Side-chain swaps in a minibinder against a DUF739 domain-containing protein

The starting design is a 94-residue minibinder that lays helices 1 and 3 against its target, a DUF739 domain-containing protein.

Target: MYQYFHKLRVRFAELEMKQGEVAKRANMAESTLTARMTGRLPWNGDEIARVAKVVDIPTDQIGTFFFEDAPKEYKKKGA

Starting design: DDDDDDDDLVFYFQYMFDNAVDMYRRFRRRAEDRDDEEADDLFDEFADALARLKRLIREFEDDDDDDEEEEKKIYRALSKAFSILMKLMERLDS

This is the structural model for those sequences.
């Protein structure tokens, strides 16, 4: 699904990296990365830092890749 | 119940703020034995960014007239805070 984080998905494609390879290099389970990319659960700060390093996102573009395309609603179950 | 949308955004902003604070504390502990003036400057910048972010989130939560401009300010403050975190991470990993 290409609903959230489209700039980040484009970045993965530019580097010819599938999500599984990104997850491996970011020391994340692929299922965890999928939950972030589909907008089901929010990124934590460590995950942002690790993925940004893996795909060479400059420090001044973190908001562009991780916040501009993010879901605007992250609600915990039962809230 | 027309206040649910604001609660969702406040939850997200607070979640990201708490993450940034946790990372600050962990990075501060990693740097504790380093004599690194530039890292110290970055930690000071980060603390200022966190204080601003906290104020903006509180104002957003307290303000019934939330608008797109307040959201944009918070997203910019988040972006700045995480930009500084990335600089710290790169420096501490070197």
């Amino acid at each position: 699904m290409y609903q959230y984080f489209h700039k980040l998905r484009v970045r993965f494609a530019e580097l010819e990296m599938k999500q599984g390879e990104v997850a491996k290099r970011a020391n994340m389970a692929e299922s965890t990365l999928t939950a972030r990319m589909t907008g089901r659960l929010p990124w934590n700060g460590d995950e942002i830092a690790r993925v940004a390093k893996v795909v060479d996102i400059p420090t001044d573009q973190i908001g562009t890749f991780f916040f501009e395309d993010a879901p605007k609603e992250y609600k915990k179950k039962g809230a | 119940d027309d206040d649910d949308d604001d609660d969702d955004l406040v939850f997200y902003f607070q979640y990201m703020f708490d993450n940034a604070v946790d990372m600050y504390r962990r990075f501060r502990r990693r740097a504790e034995d380093r004599d690194d003036e530039e890292a110290d400057d970055l930690f000071d910048e980060f603390a200022d960014a966190l204080a601003r972010l906290k104020r903006l989130i509180r104002e957003f939560e307290d303000d019934d007239d939330d608008d797109e401009e307040e959201e944009k300010k918070i997203y910019r403050a988040l972006s700045k805070a995480f930009s500084i975190l990335m600089k710290l991470m790169e420096r501490l990993d070197s």

Binder helix 1 runs along target P42 to D46 and the loop around target K72 to Y74. Helix 3 covers target A49, T59 and I62, and both helices meet target F67. All structures and outcomes here are computed predictions, untested by experiment. Each round modifies the template, meaning the best design so far. Swapped residues always belong to the binder.

Round 1. L9->K/S79->D/M86->F. L9 rests on target K72, S79 grazes target G63 and F67, and M86 lies against target A49, T59 and I62. Predicted classification: strongly affinity-reducing. No reliable pose emerges, so the two new charges and the bulkier ring all remain suspects.

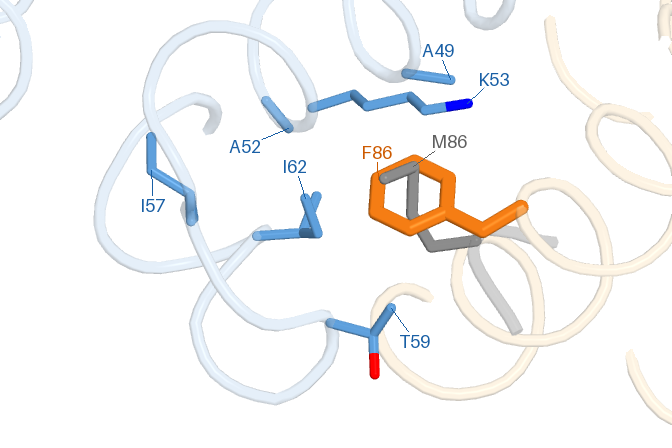
M86->F beside target A49, T59 and I62, with the old side chain gray, the new one orange and target residues blue. The close-ups each come from a single predicted structure, whose polar contacts are dashed; only those that persist from model to model count as bonds in the text.

Round 2. R26->V/S83->I/K87->R. R26 forms a salt bridge with target D46, while S83 hydrogen-bonds to the backbone of target T59, which K87 also touches. Modelled binding is greatly diminished. The placement is uncertain, but valine and isoleucine side chains cannot make those polar links, a plausible cause.

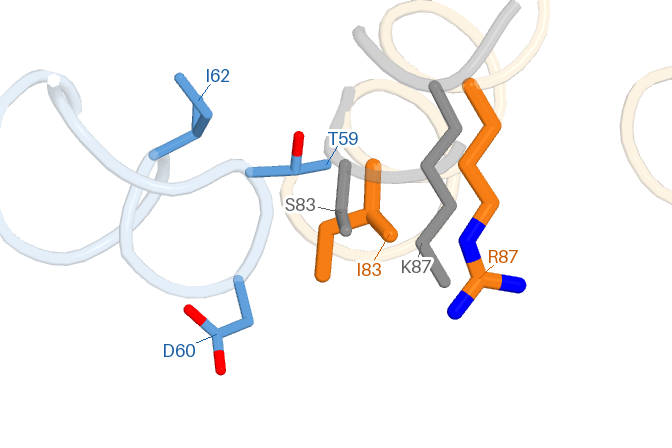
S83->I/K87->R near target T59, D60 and I62.

Round 3. M23->V alters a residue lying on target G45 and D46. The mutant should bind far less avidly than the template. It finds no dependable pose, perhaps because short, branched valine lacks methionine's reach and suits a helix less well.

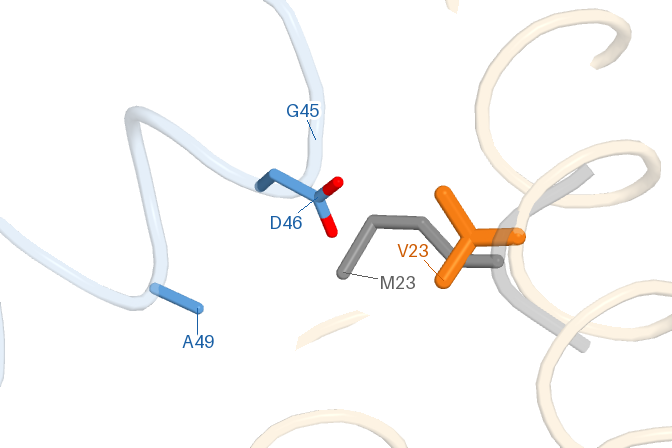
M23->V with target G45, D46 and A49.

Round 4. N19->D. The asparagine touches target N44 and hydrogen-bonds to the backbone of target G45. The predicted call is essentially unchanged binding, and the template stays. Similarly shaped aspartate keeps both interactions, while contacts elsewhere are both gained and lost.

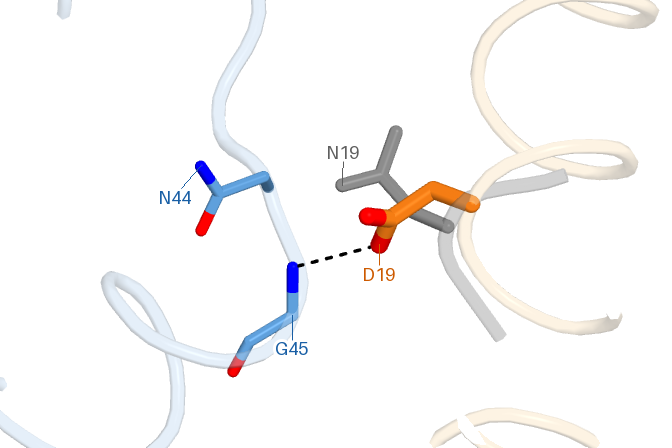
N19->D beside target N44 and G45.

Round 5. F11->Y/Y75->F/S83->Y. F11 contacts target Y74 and K76, Y75 contacts target F67 and K72, and S83 bonds to target T59. Predicted classification: affinity-reducing. Y11 has no steady partner, F75 only brushes target P71, and Y83 leans on target T59 and D60 without the backbone bond. These losses may outweigh a new hydrogen bond from binder E90 to target T59.

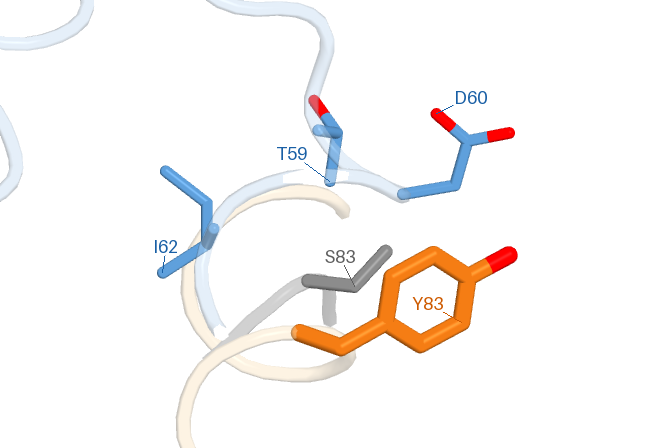
S83->Y with target T59, D60 and I62.

Round 6. M23->F/Y75->L/L78->F. M23 covers target G45 and D46, while Y75 and L78 both meet target F67. Computed binding is sharply diminished. No trustworthy pose remains although all three replacements are hydrophobic, suggesting that shape matters too.

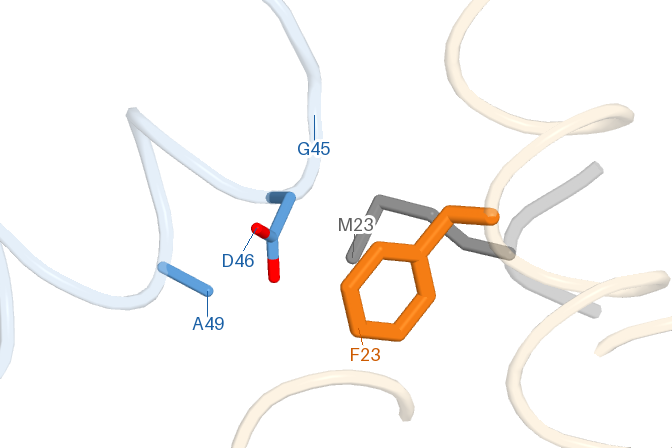
M23->F near target G45, D46 and A49.

Round 7. F11->W/M23->F/M86->F changes residues that sit on target Y74, G45 and I62, respectively, among other partners. This mutant should bind much less avidly than the template. Its position is unresolved, and crowding by the larger rings is one possible reason.

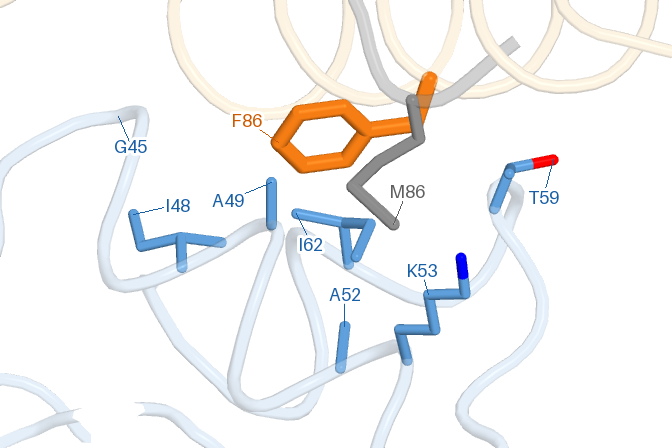
M86->F among target I48, A49, T59 and I62.

Round 8. Y15->H/E90->D/D93->E. Y15 spans target P42, W43 and N44, E90 skims target T59, and D93 pairs with target K53. The predicted call is reduced binding. No clear pose results. Both acidic swaps conserve charge, which casts suspicion on the smaller ring at position 15 without isolating it.

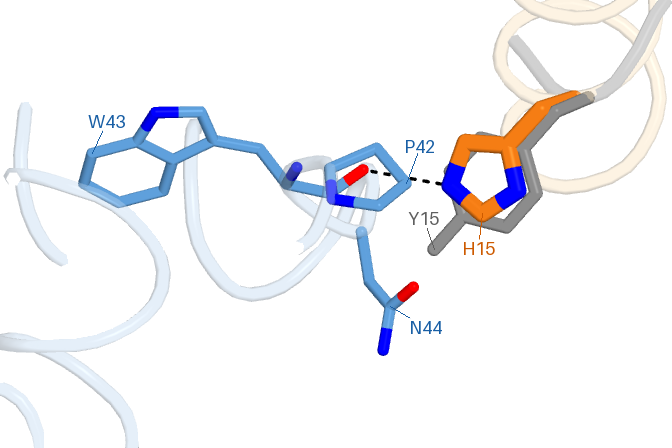
Y15->H beside target P42, W43 and N44.

Round 9. F11->E/M23->E/F82->Y. F11 meets target Y74 and K76, M23 meets target G45 and D46, and F82 sits against target G45 and F67. Predicted classification: strongly affinity-reducing. The complex cannot be placed reliably. Glutamate may repel target D46, and the added hydroxyl may be hard to bury.

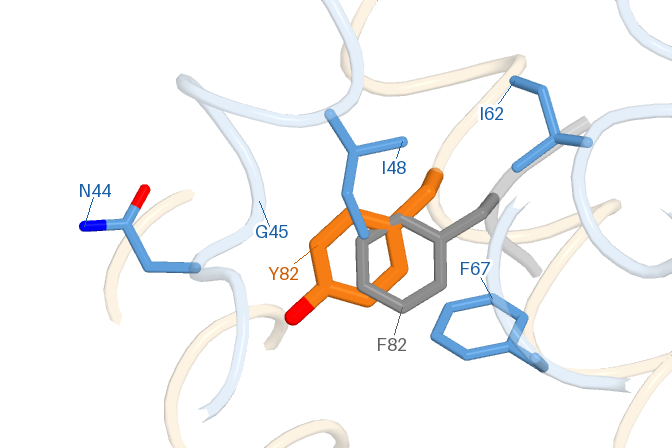
F82->Y with target G45, I48, I62 and F67.

Round 10. D4->I/Y12->F/L78->I. D4, in a loop, grazes target K75, Y12 rests on target P42 and Y74, and L78 touches target F67. Modelled binding is greatly diminished. Two swaps look conservative, but without a credible pose the contacts offer no explanation.

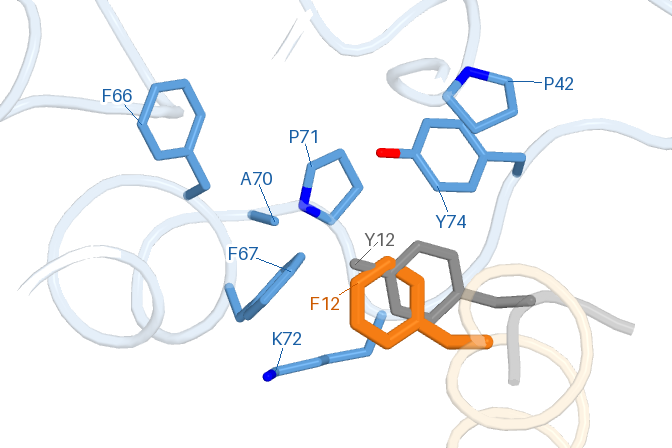
Y12->F near target P42, F67 and Y74.

Round 11. Y12->I alone replaces the ring lying against target P42 and Y74. The mutant should bind far less avidly than the template. It has no settled placement, suggesting that a branched side chain fits poorly where the flat ring sits.

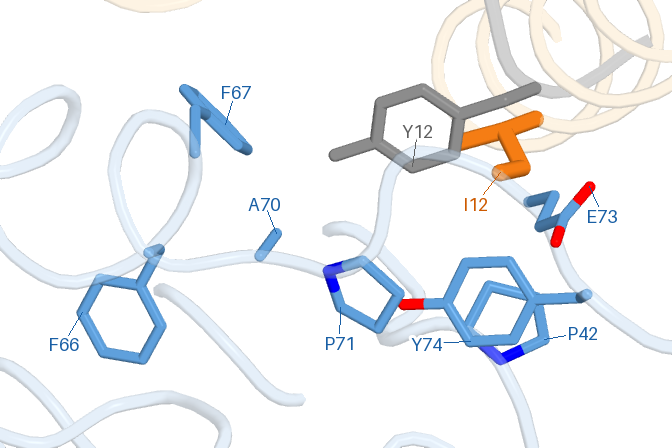
Y12->I among target P42, F67 and Y74.

Round 12. M89->L changes a contact with target A49 near the end of binder helix 3. The predicted call is enhanced binding, and this design becomes the template. L89 only brushes target A49 and K53, so the contacts do not explain the gain.

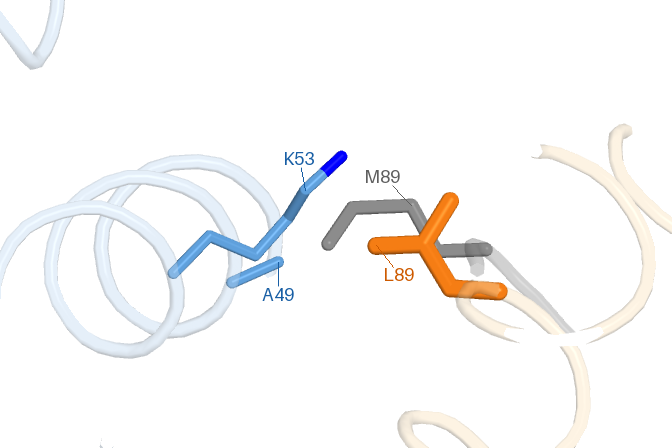
M89->L beside target A49 and K53.

Round 13. N19->S/F82->R/E90->T. N19 bonds to target G45, F82 lies on target G45 and F67, and E90 now rests on target T59. Predicted classification: strongly affinity-reducing. No convincing pose appears. Burying arginine in hydrophobic surroundings is a likely cost, though the other swaps may contribute.

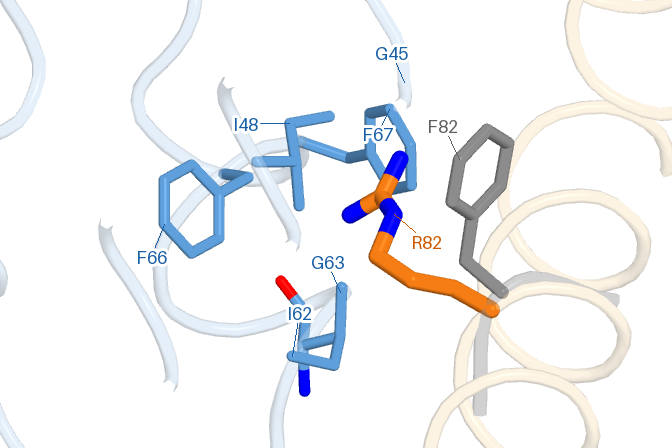
F82->R, laid onto the earlier design's pose, with target G45, I62 and F67.

Round 14. N19->D/Y75->R/S79->G. N19 engages target N44 and G45, Y75 now only skims target F67, P71 and K72, and S79 grazes target G63 and F67. Computed binding is enhanced, and all three swaps carry forward. R75 hydrogen-bonds to the backbone of target F67 and P71, while D19 and G79 keep their predecessors' contacts. Binder M86 gains target I48, but Y15 loses target W43 and N44, and D93 loses its salt bridge. Since N19->D alone appears neutral, the arginine bonds are a plausible but unproven cause.

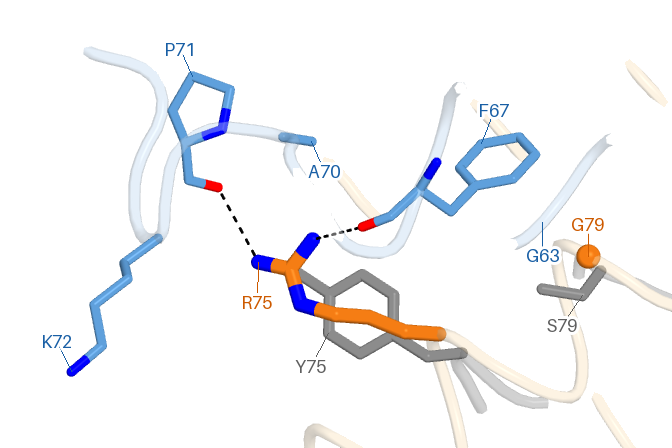
Y75->R/S79->G with target G63, F67 and P71.

Round 15. Y12->A removes the ring from target P42 and Y74. The mutant should bind less avidly than the template. A12 still touches target Y74, and binder M16 picks up target P42. This compensation may explain why the loss is milder than with isoleucine, although the templates differ.

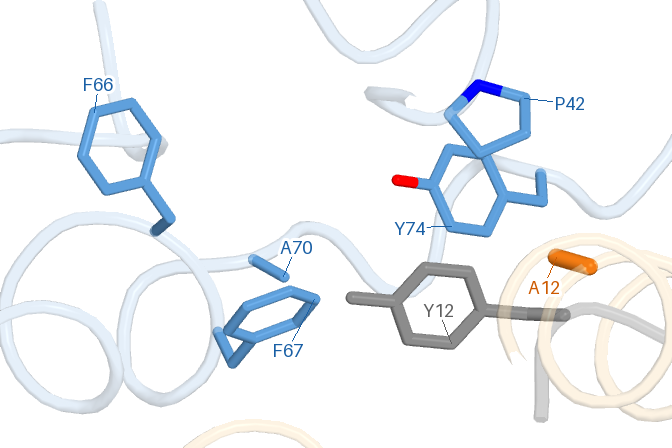
Y12->A near target P42, F67 and Y74.

Round 16. L9->M changes a residue now in slight contact with target K72 and E73. The predicted call is about the same binding, so the swap is not kept. M9 settles against target K72 and binder K87 pairs with target D60, but these contacts apparently add little.

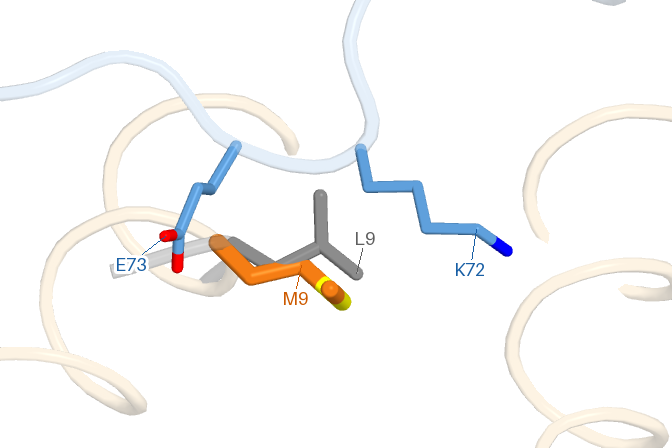
L9->M beside target K72 and E73.

Round 17. Y15->W/D19->L/R75->W. Y15 touches target P42, D19 bonds to the backbone of target G45, and R75 to that of target F67 and P71. Predicted classification: strongly affinity-reducing. The pose becomes indeterminate, plausibly because both polar anchors give way to hydrophobic side chains.

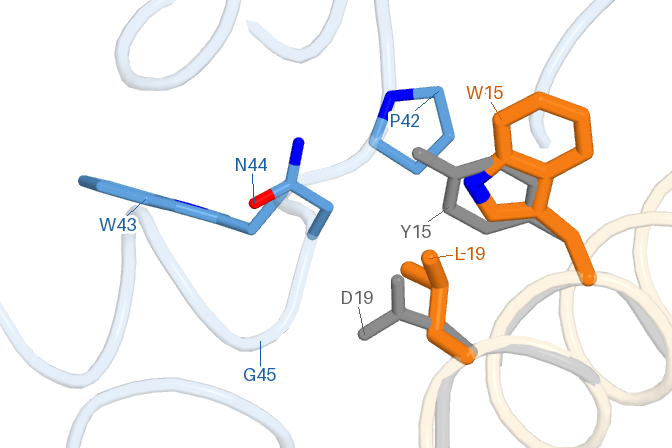
Y15->W/D19->L, laid onto the earlier design's pose, with target P42, W43, N44 and G45.

Round 18. D8->F/F27->Y/M86->L. D8 grazes target Y74 and K76, F27 has no steady partner, and M86 nestles among target I48, A49, T59 and I62. Modelled binding is diminished. F8 and Y27 merely brush target Y74 and D46, respectively. L86 loses target I48, which binder F82 picks up, so leucine's shorter reach may contribute.

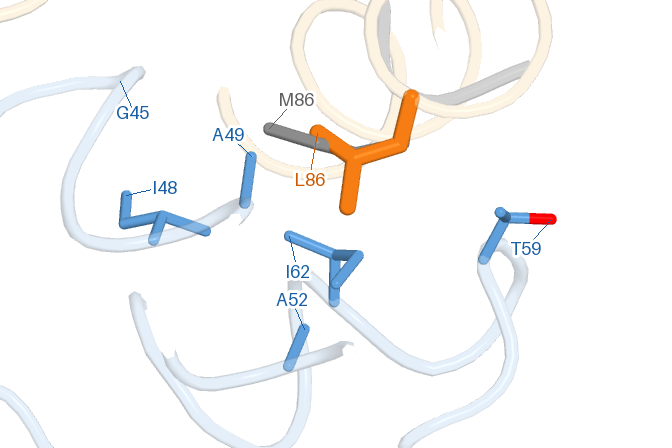
M86->L among target I48, A49, T59 and I62.

Round 19. D5->L/M16->H/A39->L. D5 skims target K75, M16 lies on target F67, and A39, in helix 2, makes no steady target contact. The mutant should bind more avidly than the template, and replaces it. L5 grazes target E73 and K77, H16 keeps target F67, and L39 stays off the interface. Binder Y15 regains target W43 and bonds to its backbone, while binder E68 pairs with target K72 and F11 leaves target K76. The benefit may be indirect and cannot be assigned to one swap.

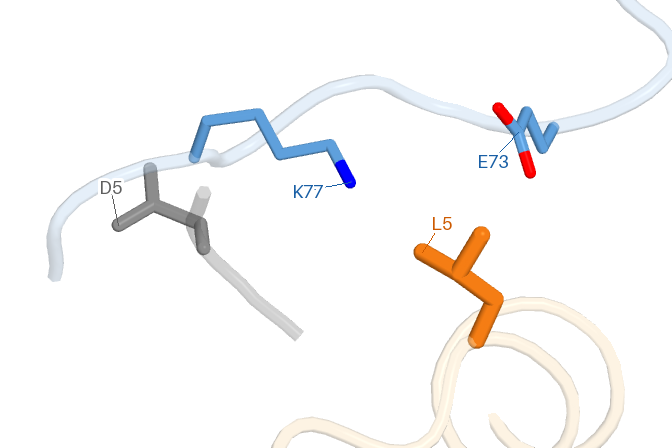
D5->L near target E73 and K77, with the old binder laid onto the new pose.

The best design carries D5->L/M16->H/N19->D/A39->L/Y75->R/S79->G/M89->L. It has a confidently modelled interface and is predicted to bind far better than the start.

Final design: DDDDLDDDLVFYFQYHFDDAVDMYRRFRRRAEDRDDEELDDLFDEFADALARLKRLIREFEDDDDDDEEEEKKIRRALGKAFSILMKLLERLDS

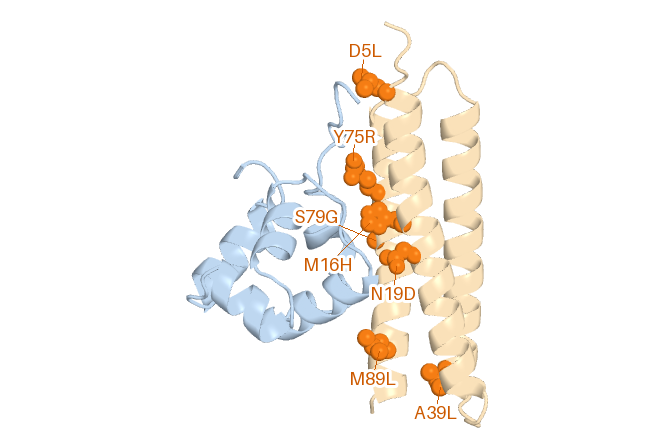
The final complex, with the target pale blue, the binder pale orange and side chains that differ from the start as orange spheres.

The predictions favor a largely hydrophobic center, with binder H16, L78 and F82 around target F67 and flexible methionines at 23 and 86, lying on target G45 and among target I48, A49, T59 and I62, respectively. They also favor tyrosines at 12 and 15 beside target P42. Polar anchors surround this center: aspartate or asparagine at 19, arginine at 75 and serine at 83 bond to the target backbone, and binder R26 pairs with target D46. At the edge, leucine is preferred to methionine at 89.

Single swaps argue most directly against valine at 23 and isoleucine or alanine at 12. Less certainly, combined swaps argue against rings in place of the two methionines, new charges in the center, and hydrophobic replacements for the polar anchors.